The target is a putative DNA-binding protein from Erwinia amylovora: MLNRLCHLYGFTLSRLLSEVEQDGIQLLRTDSQSLWYDAQSGYRRRSVSPPAQAFQAELVEARLDVGARIDYDLPPLAGLEQHIWMLGGVLEFTLDNRHWRLEQGDCLRFHLSGRSSFHAPEATGAHYALVVARP

The starting design is an 85-residue minibinder: MLRGIRDEHQEFKSFAEDLYELVDDEKLRRELRELIALFADWIRRMDDLIRKGSKKQNLMYPQATFVFPYLVRELSKVLRRAMAQ

Predicted structure:
Amino acid sequence: MLNRLCHLYGFTLSRLLSEVEQDGIQLLRTDSQSLWYDAQSGYRRRSVSPPAQAFQAELVEARLDVGARIDYDLPPLAGLEQHIWMLGGVLEFTLDNRHWRLEQGDCLRFHLSGRSSFHAPEATGAHYALVVARP
Amino acid sequence: MLRGIRDEHQEFKSFAEDLYELVDDEKLRRELRELIALFADWIRRMDDLIRKGSKKQNLMYPQATFVFPYLVRELSKVLRRAMAQ
Repeated sequence: MLNRLCHLYGFTLSRLLSEVEQDGIQLLRTDSQSLWYDAQSGYRRRSVSPPAQAFQAELVEARLDVGARIDYDLPPLAGLEQHIWMLGGVLEFTLDNRHWRLEQGDCLRFHLSGRSSFHAPEATGAHYALVVARP
Repeated sequence: MLRGIRDEHQEFKSFAEDLYELVDDEKLRRELRELIALFADWIRRMDDLIRKGSKKQNLMYPQATFVFPYLVRELSKVLRRAMAQ
């Protein structure tokens, strides 16, 4: 079994058999955190604690420019758990047919069941922390 | 950029498909079918945006980078159980 797969998929097999062998403790310094900017939508994200095989959650620092709107038709995984913690500005969030206005200090937590929307209607934009965790 | 993570999904899907042909255990085969379907779904989502030249590719990329380690972990679990047989 492994000889055929190893012949065809050597690097892939190595990645599948590798585990995080450490005790799971990692210091993630600011300058090692991935930055992502989508100029079209005005969305910026810093992957403060990125996705990893040994961990169930990602921690993101997110910013939306004033007027930015992001619509997601489908969740990445069914039942994805999310927590939005407002650090500044105003975020209008929609999940399916329900709507919330989030202001600094507010926290909204939910399971991502369907369509969602993030909108920064105010001149201050939106600045928030986002936890994304698999169910 | 989306093409890169899409190609990684494809490589692991192909691995899962070839593993499926080598495994006899019915429970493991069901788990592999489910993983193959998830990989396939994500590849279709990414391919649709790439073919259209959609600017939404930039919004999908972080989602794909979140999903991929999860699918790899689940495939690794199945592989290890298959090897233990």

The binder's first helix lies against a helical stretch of the target around Tyr9, Thr12 and Leu16. Its third helix crosses the target's Trp36, Pro51 and Leu80, while its second reaches the loop around Pro76. Every structure and outcome here comes from computation, and none from experiment.

Each mutant is compared with the baseline, the best design so far. Swaps are always in the binder.

Is K55L a good idea or a bad idea for binding?

Result: Neither, really. Predicted binding holds steady. This binder loop position rests against the target's Gln40 as either lysine or leucine, so the charge seems dispensable. The baseline stays.

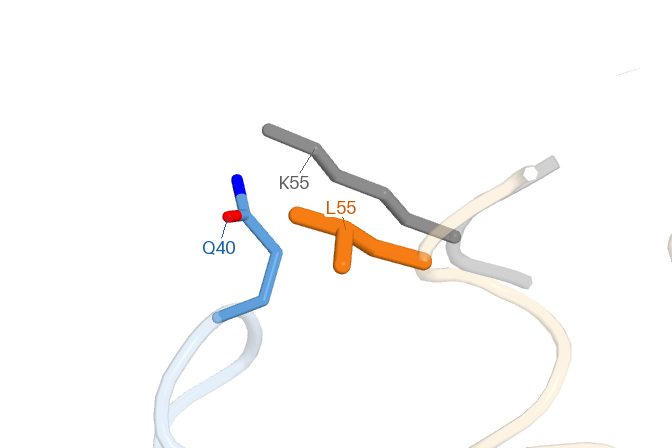
K55L beside the target's Gln40, with the old side chain gray, the new one orange and target residues blue. Only one of the repeated predictions is pictured each time, with dashes for its possible hydrogen bonds; the text follows the consensus of the predictions, so the two can differ.

Is P69Y an upgrade over the baseline?

Result: Yes, it's a predicted upgrade. Tyrosine keeps proline's contacts with the target's Pro51 and Ala52, and the binder's Tyr70 and Arg80 pick up the target's Pro135 and Val20. Removing a proline may let the third helix settle more comfortably. This mutant becomes the baseline.

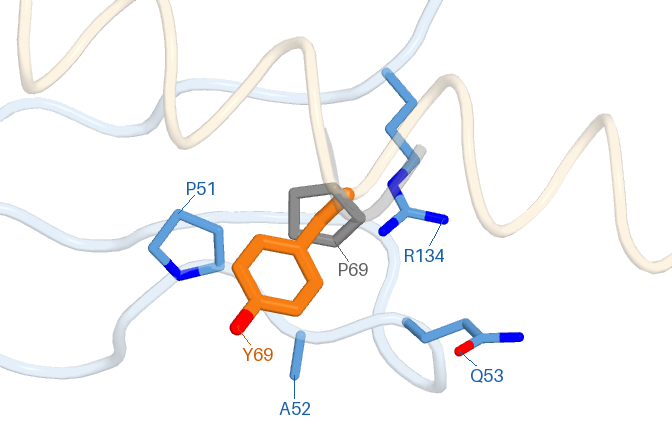
P69Y with the target's Pro51, Ala52, Gln53 and Arg134.

Would the binder bind better or worse after F15N and L19Y?

Result: Neither, it should be similar. In the first helix, Phe15 lies across the target's Leu5, Tyr9, Thr12, Leu13 and Leu16, whereas asparagine only grazes Thr12. Position 19 makes glancing contact before and after. New contacts elsewhere might compensate, but the tie is hard to explain. Neither swap is kept.

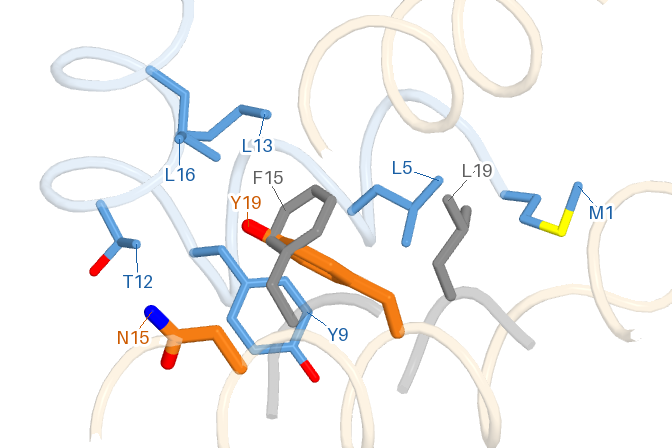
F15N and L19Y with the target's Leu5, Tyr9, Thr12 and Leu16.

Are R73A and R80F likely to make the binder stickier?

Result: Yes, it is predicted to be stickier. Both sit in the third helix. Ala73 gives up a hydrogen bond to the backbone of the target's Gln53, but removes a positive charge near the target's Arg134. Phe80 keeps contact with the target's Leu17 and Val20, without arginine's hydrogen bonds. The pair joins the baseline.

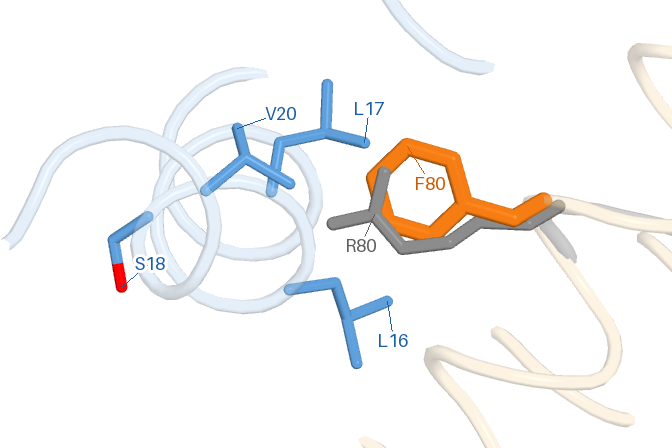
R80F with the target's Leu16, Leu17 and Val20.

Does going back with F80R make this binder stickier?

Result: No, it's modelled as about equally sticky. Arginine covers the same target residues and regains a hydrogen bond to Leu17's backbone. That points to R73A as the source of the previous gain, plausibly through relief of charge repulsion. Phe80 stays.

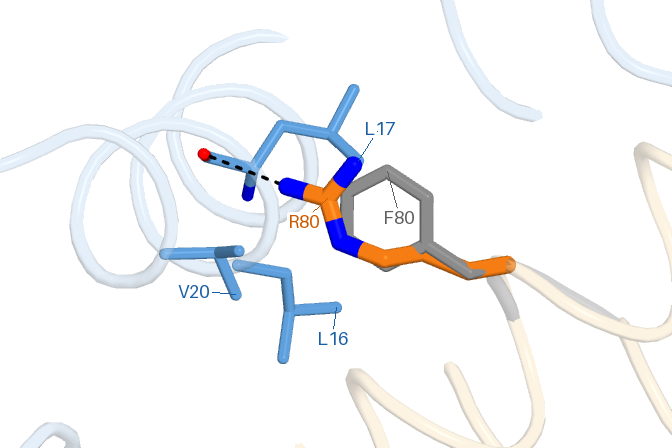
F80R with the target's Leu16, Leu17 and Val20.

How does P62S compare with the baseline?

Result: It is predicted to underperform. Early in the third helix, Pro62 nestles against the target's Trp36 and Arg45. Serine trades the packing on Trp36 for a hydrogen bond, apparently a poor substitute for a nonpolar ring. Proline stays.

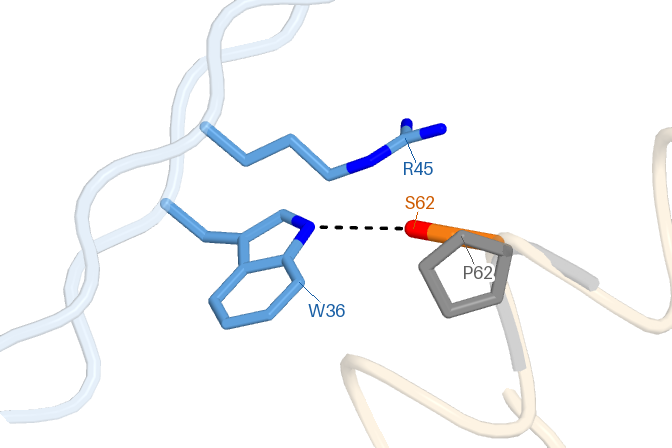
P62S with the target's Trp36 and Arg45.

And P62L, good idea or bad idea?

Result: Bad idea; predicted binding drops sharply. Leucine touches the target's Trp36 and Arg45 and even adds Tyr43, so the contacts don't readily explain the loss. Being hydrophobic is evidently not enough here, and the swap is dropped.

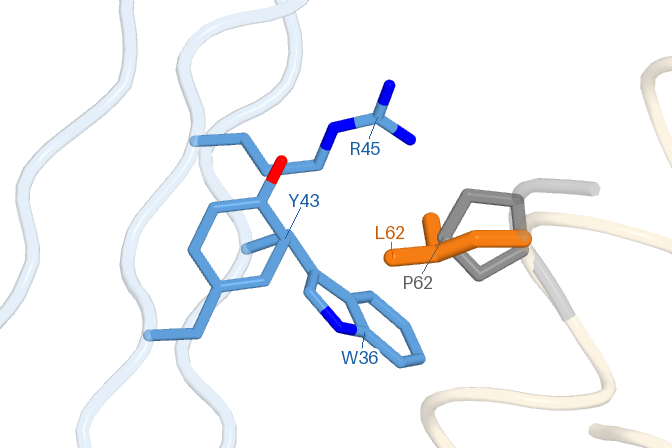
P62L with the target's Trp36, Tyr43 and Arg45.

Is R45L with K55N an upgrade?

Result: No, it's a predicted downgrade. From the second helix, the binder's Arg45 lies against the target's Leu74 and hydrogen-bonds to the backbone of Pro75. The shorter leucine makes no lasting contact, while Asn55 still meets the target's Gln40. Losing arginine is the likelier cause, though it isn't tested alone. The baseline stands.

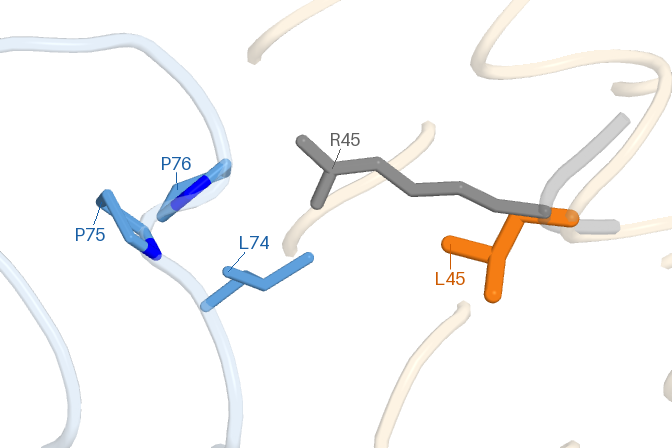
R45L with the target's Leu74, Pro75 and Pro76.

Would binding be better or worse after R3E, L28I and P62F?

Result: Neither, the prediction is similar. Binder positions 3 and 28 stay clear of the target. Phe62 takes over proline's contacts with the target's Trp36 and Arg45, hinting that a ring suits this spot. The binder's Arg45 loses its loop contacts, as it does with Ser62 and Leu62, so that loss alone can't explain their results. Nothing is carried forward.

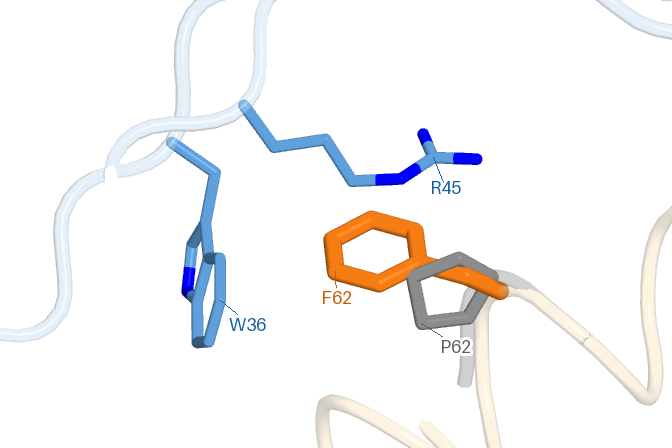
P62F with the target's Trp36 and Arg45.

Are D18F and L79M likely to make the binder stickier?

Result: No, it's expected to be far less sticky, and the mutant can't be placed reliably on the target. In the baseline, Asp18 hydrogen-bonds to the target's Tyr9, which phenylalanine's side chain cannot do, and Leu79 rests on the target's Leu16. Either change could be responsible, and both are discarded.

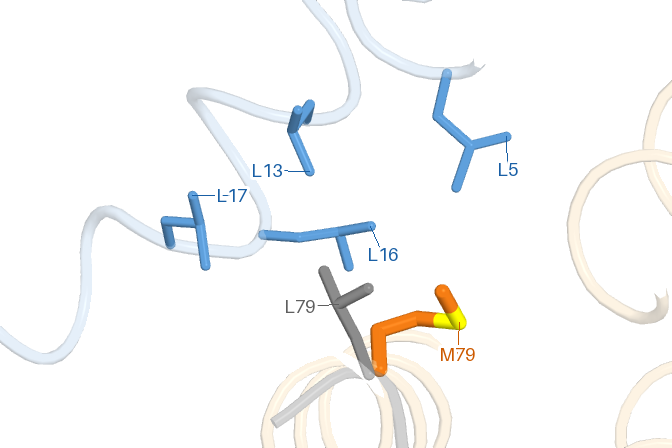
L79M, overlaid on the earlier design's pose, with the target's Leu5, Leu13, Leu16 and Leu17.

Do Q63F and Y70S make this binder stickier?

Result: No, much less sticky in the model. Phe63 meets the target's Tyr72 and Pro76, just as glutamine does. Ser70 hydrogen-bonds to the target's Arg134 but gives up tyrosine's packing on Leu77 and Pro135. That lost coverage is a reasonable suspect, although the swaps aren't separated. Neither is kept.

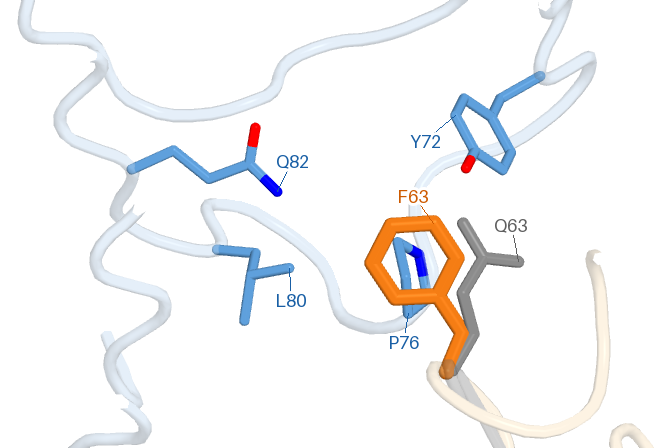
Q63F with the target's Tyr72, Pro76, Leu80 and Gln82.

How does a mutant with E8W, F12M and L59F measure up?

Result: It is predicted to underperform by a wide margin. Trp8 trades a salt bridge with the target's Arg15 for contact with Leu16. Met12 keeps only the target's Thr12, losing Arg15 and Leu16. Phe59 holds on to the target's Ile70 and exchanges Asp38 for Tyr43 and Tyr72. The first helix also loses hydrogen bonds to the target's Tyr9 and Thr12, so its weakened grip may be the problem. The baseline stays.

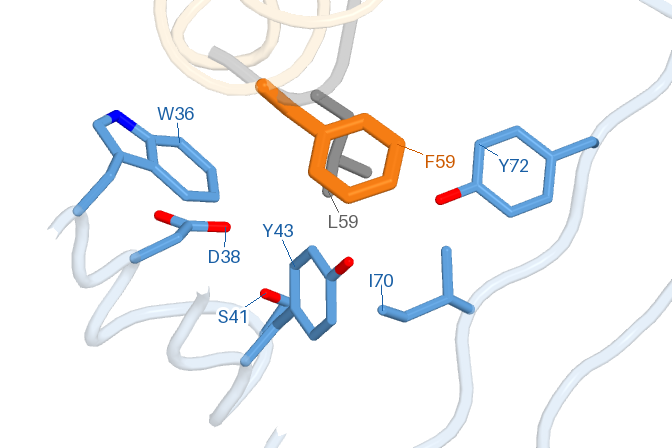
L59F with the target's Asp38, Tyr43, Ile70 and Tyr72.

F12I plus F66I: good idea or bad idea?

Result: Bad idea; computed binding drops. Phe66, in the third helix, fills a pocket lined by the target's Pro51, Glu58, Leu80, Val132, Ala133 and Arg134, of which isoleucine retains only Val132. Ile12 merely brushes the target's Thr12 and Arg15. Both replacements look too small, and both are dropped.

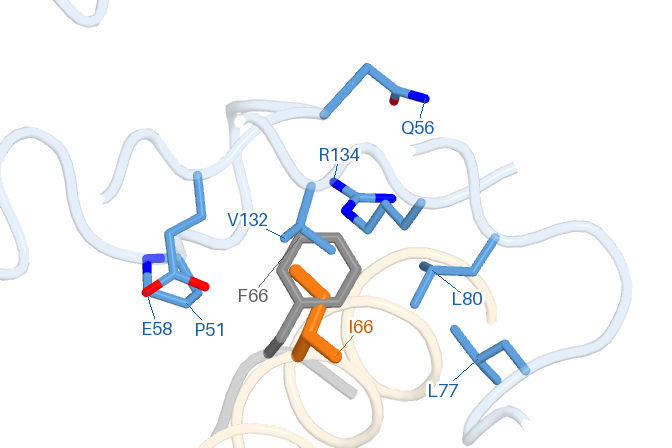
F66I with the target's Pro51, Glu58, Leu80, Val132 and Arg134.

Is K55P an upgrade?

Result: No, it's a sideways move in predicted binding. Even rigid proline keeps the contact with the target's Gln40, suggesting a forgiving loop. Lysine stays.

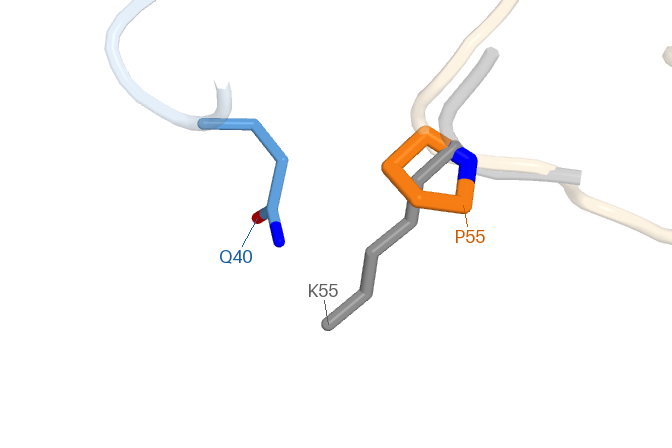
K55P with the target's Gln40.

Would the binder do better or worse with P62F and F80R?

Result: Neither, it should bind similarly. Phe62 again sits on the target's Trp36 and Arg45, and Arg80 hydrogen-bonds to the backbone of the target's Leu17. This agrees with the earlier mutants carrying these swaps, and the baseline is unchanged.

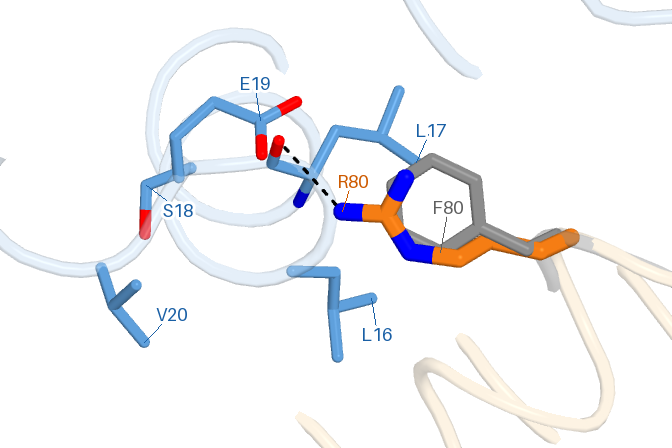
F80R with the target's Leu16, Leu17, Glu19 and Val20.

Is K55Q likely to make the binder stickier?

Result: No, predicted binding is about unchanged. Glutamine meets the target's Gln40 just as lysine, leucine and proline do, so side-chain chemistry seems to matter little here. The swap isn't kept.

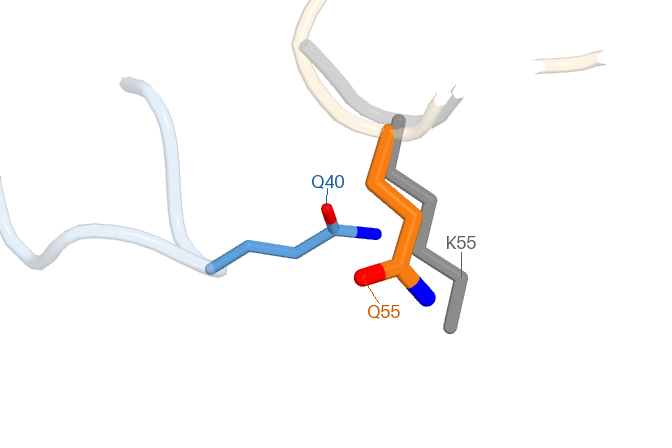
K55Q with the target's Gln40.

Do W42M, P62F and V72R make this binder stickier?

Result: Yes, stickier by the prediction. Val72 touches only the target's Gln53. Arginine hydrogen-bonds to that residue, lies against Leu16 and forms a salt bridge with Glu19, despite the target's Arg15 nearby. Met42 keeps tryptophan's packing on the target's Pro76 but loses its hydrogen bond, and Phe62 makes its usual contacts. Arg72 is an appealing explanation, though no mutant isolates it. All three swaps enter the baseline.

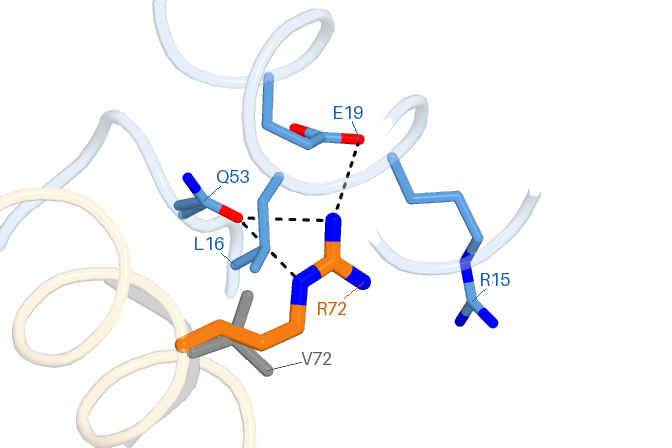
V72R with the target's Arg15, Leu16, Glu19 and Gln53.

How does F66V with A73K compare with the baseline?

Result: It is predicted to fall far short. Valine only skims the pocket that Phe66 fills, and Lys73 puts a positive charge back beside the target's Arg134. Both changes plausibly hurt, echoing earlier mutants at these positions, and neither is kept.

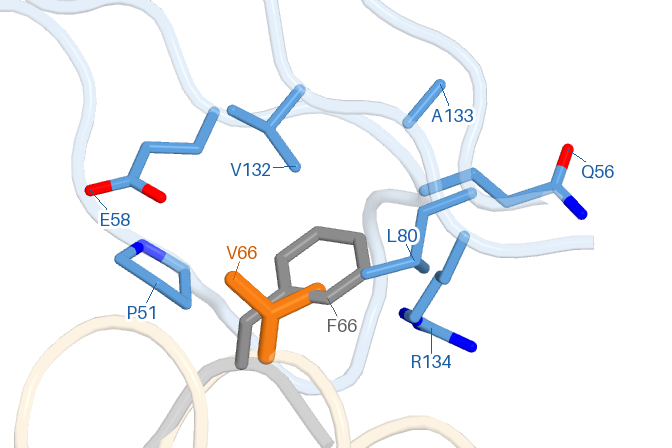
F66V with the target's Pro51, Glu58, Leu80, Val132 and Arg134.

The best design overall carries W42M, P62F, P69Y, V72R, R73A and R80F. It is predicted to bind far better than the start, with a confidently modelled interface.

Its sequence is: MLRGIRDEHQEFKSFAEDLYELVDDEKLRRELRELIALFADMIRRMDDLIRKGSKKQNLMYFQATFVFYYLRAELSKVLFRAMAQ

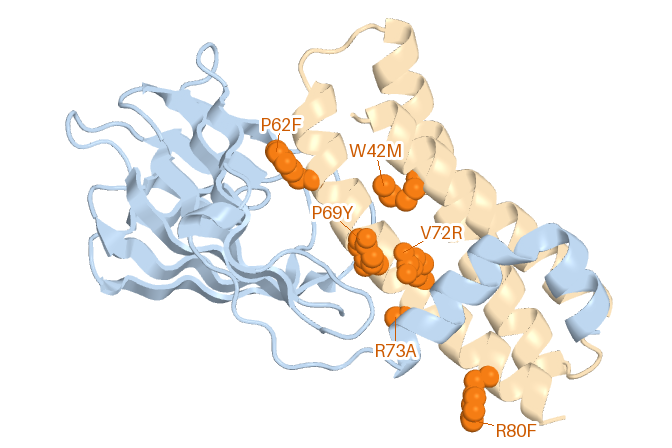
The final complex, with the target pale blue, the binder pale orange and side chains that differ from the start as orange spheres.

So what does this target want? The predictions favor aromatic rings along the binder's third helix: Phe66 in the pocket by the target's Leu80 and Val132, Tyr69 against Pro51 and Ala52, and Tyr70 across Leu77 and Pro135. At binder position 62, they favor proline or phenylalanine over serine or leucine.

They also favor arginine at binder position 45, reaching the backbone of the target's Leu74 loop, and at 72, pairing with the target's Glu19. Position 73 does best small and uncharged beside the target's Arg134. In the first helix, the safer choice is to keep Glu8 and Phe12 against the target's Arg15, and Asp18 against its Tyr9. Much of this evidence comes from combined swaps, so individual roles remain inferred.

Binder position 55 tolerates varied side chains, and 80 accepts arginine or phenylalanine. The predictions mainly warn against shrinking Phe12, Phe66 or Tyr70, and against placing a positive charge at 73.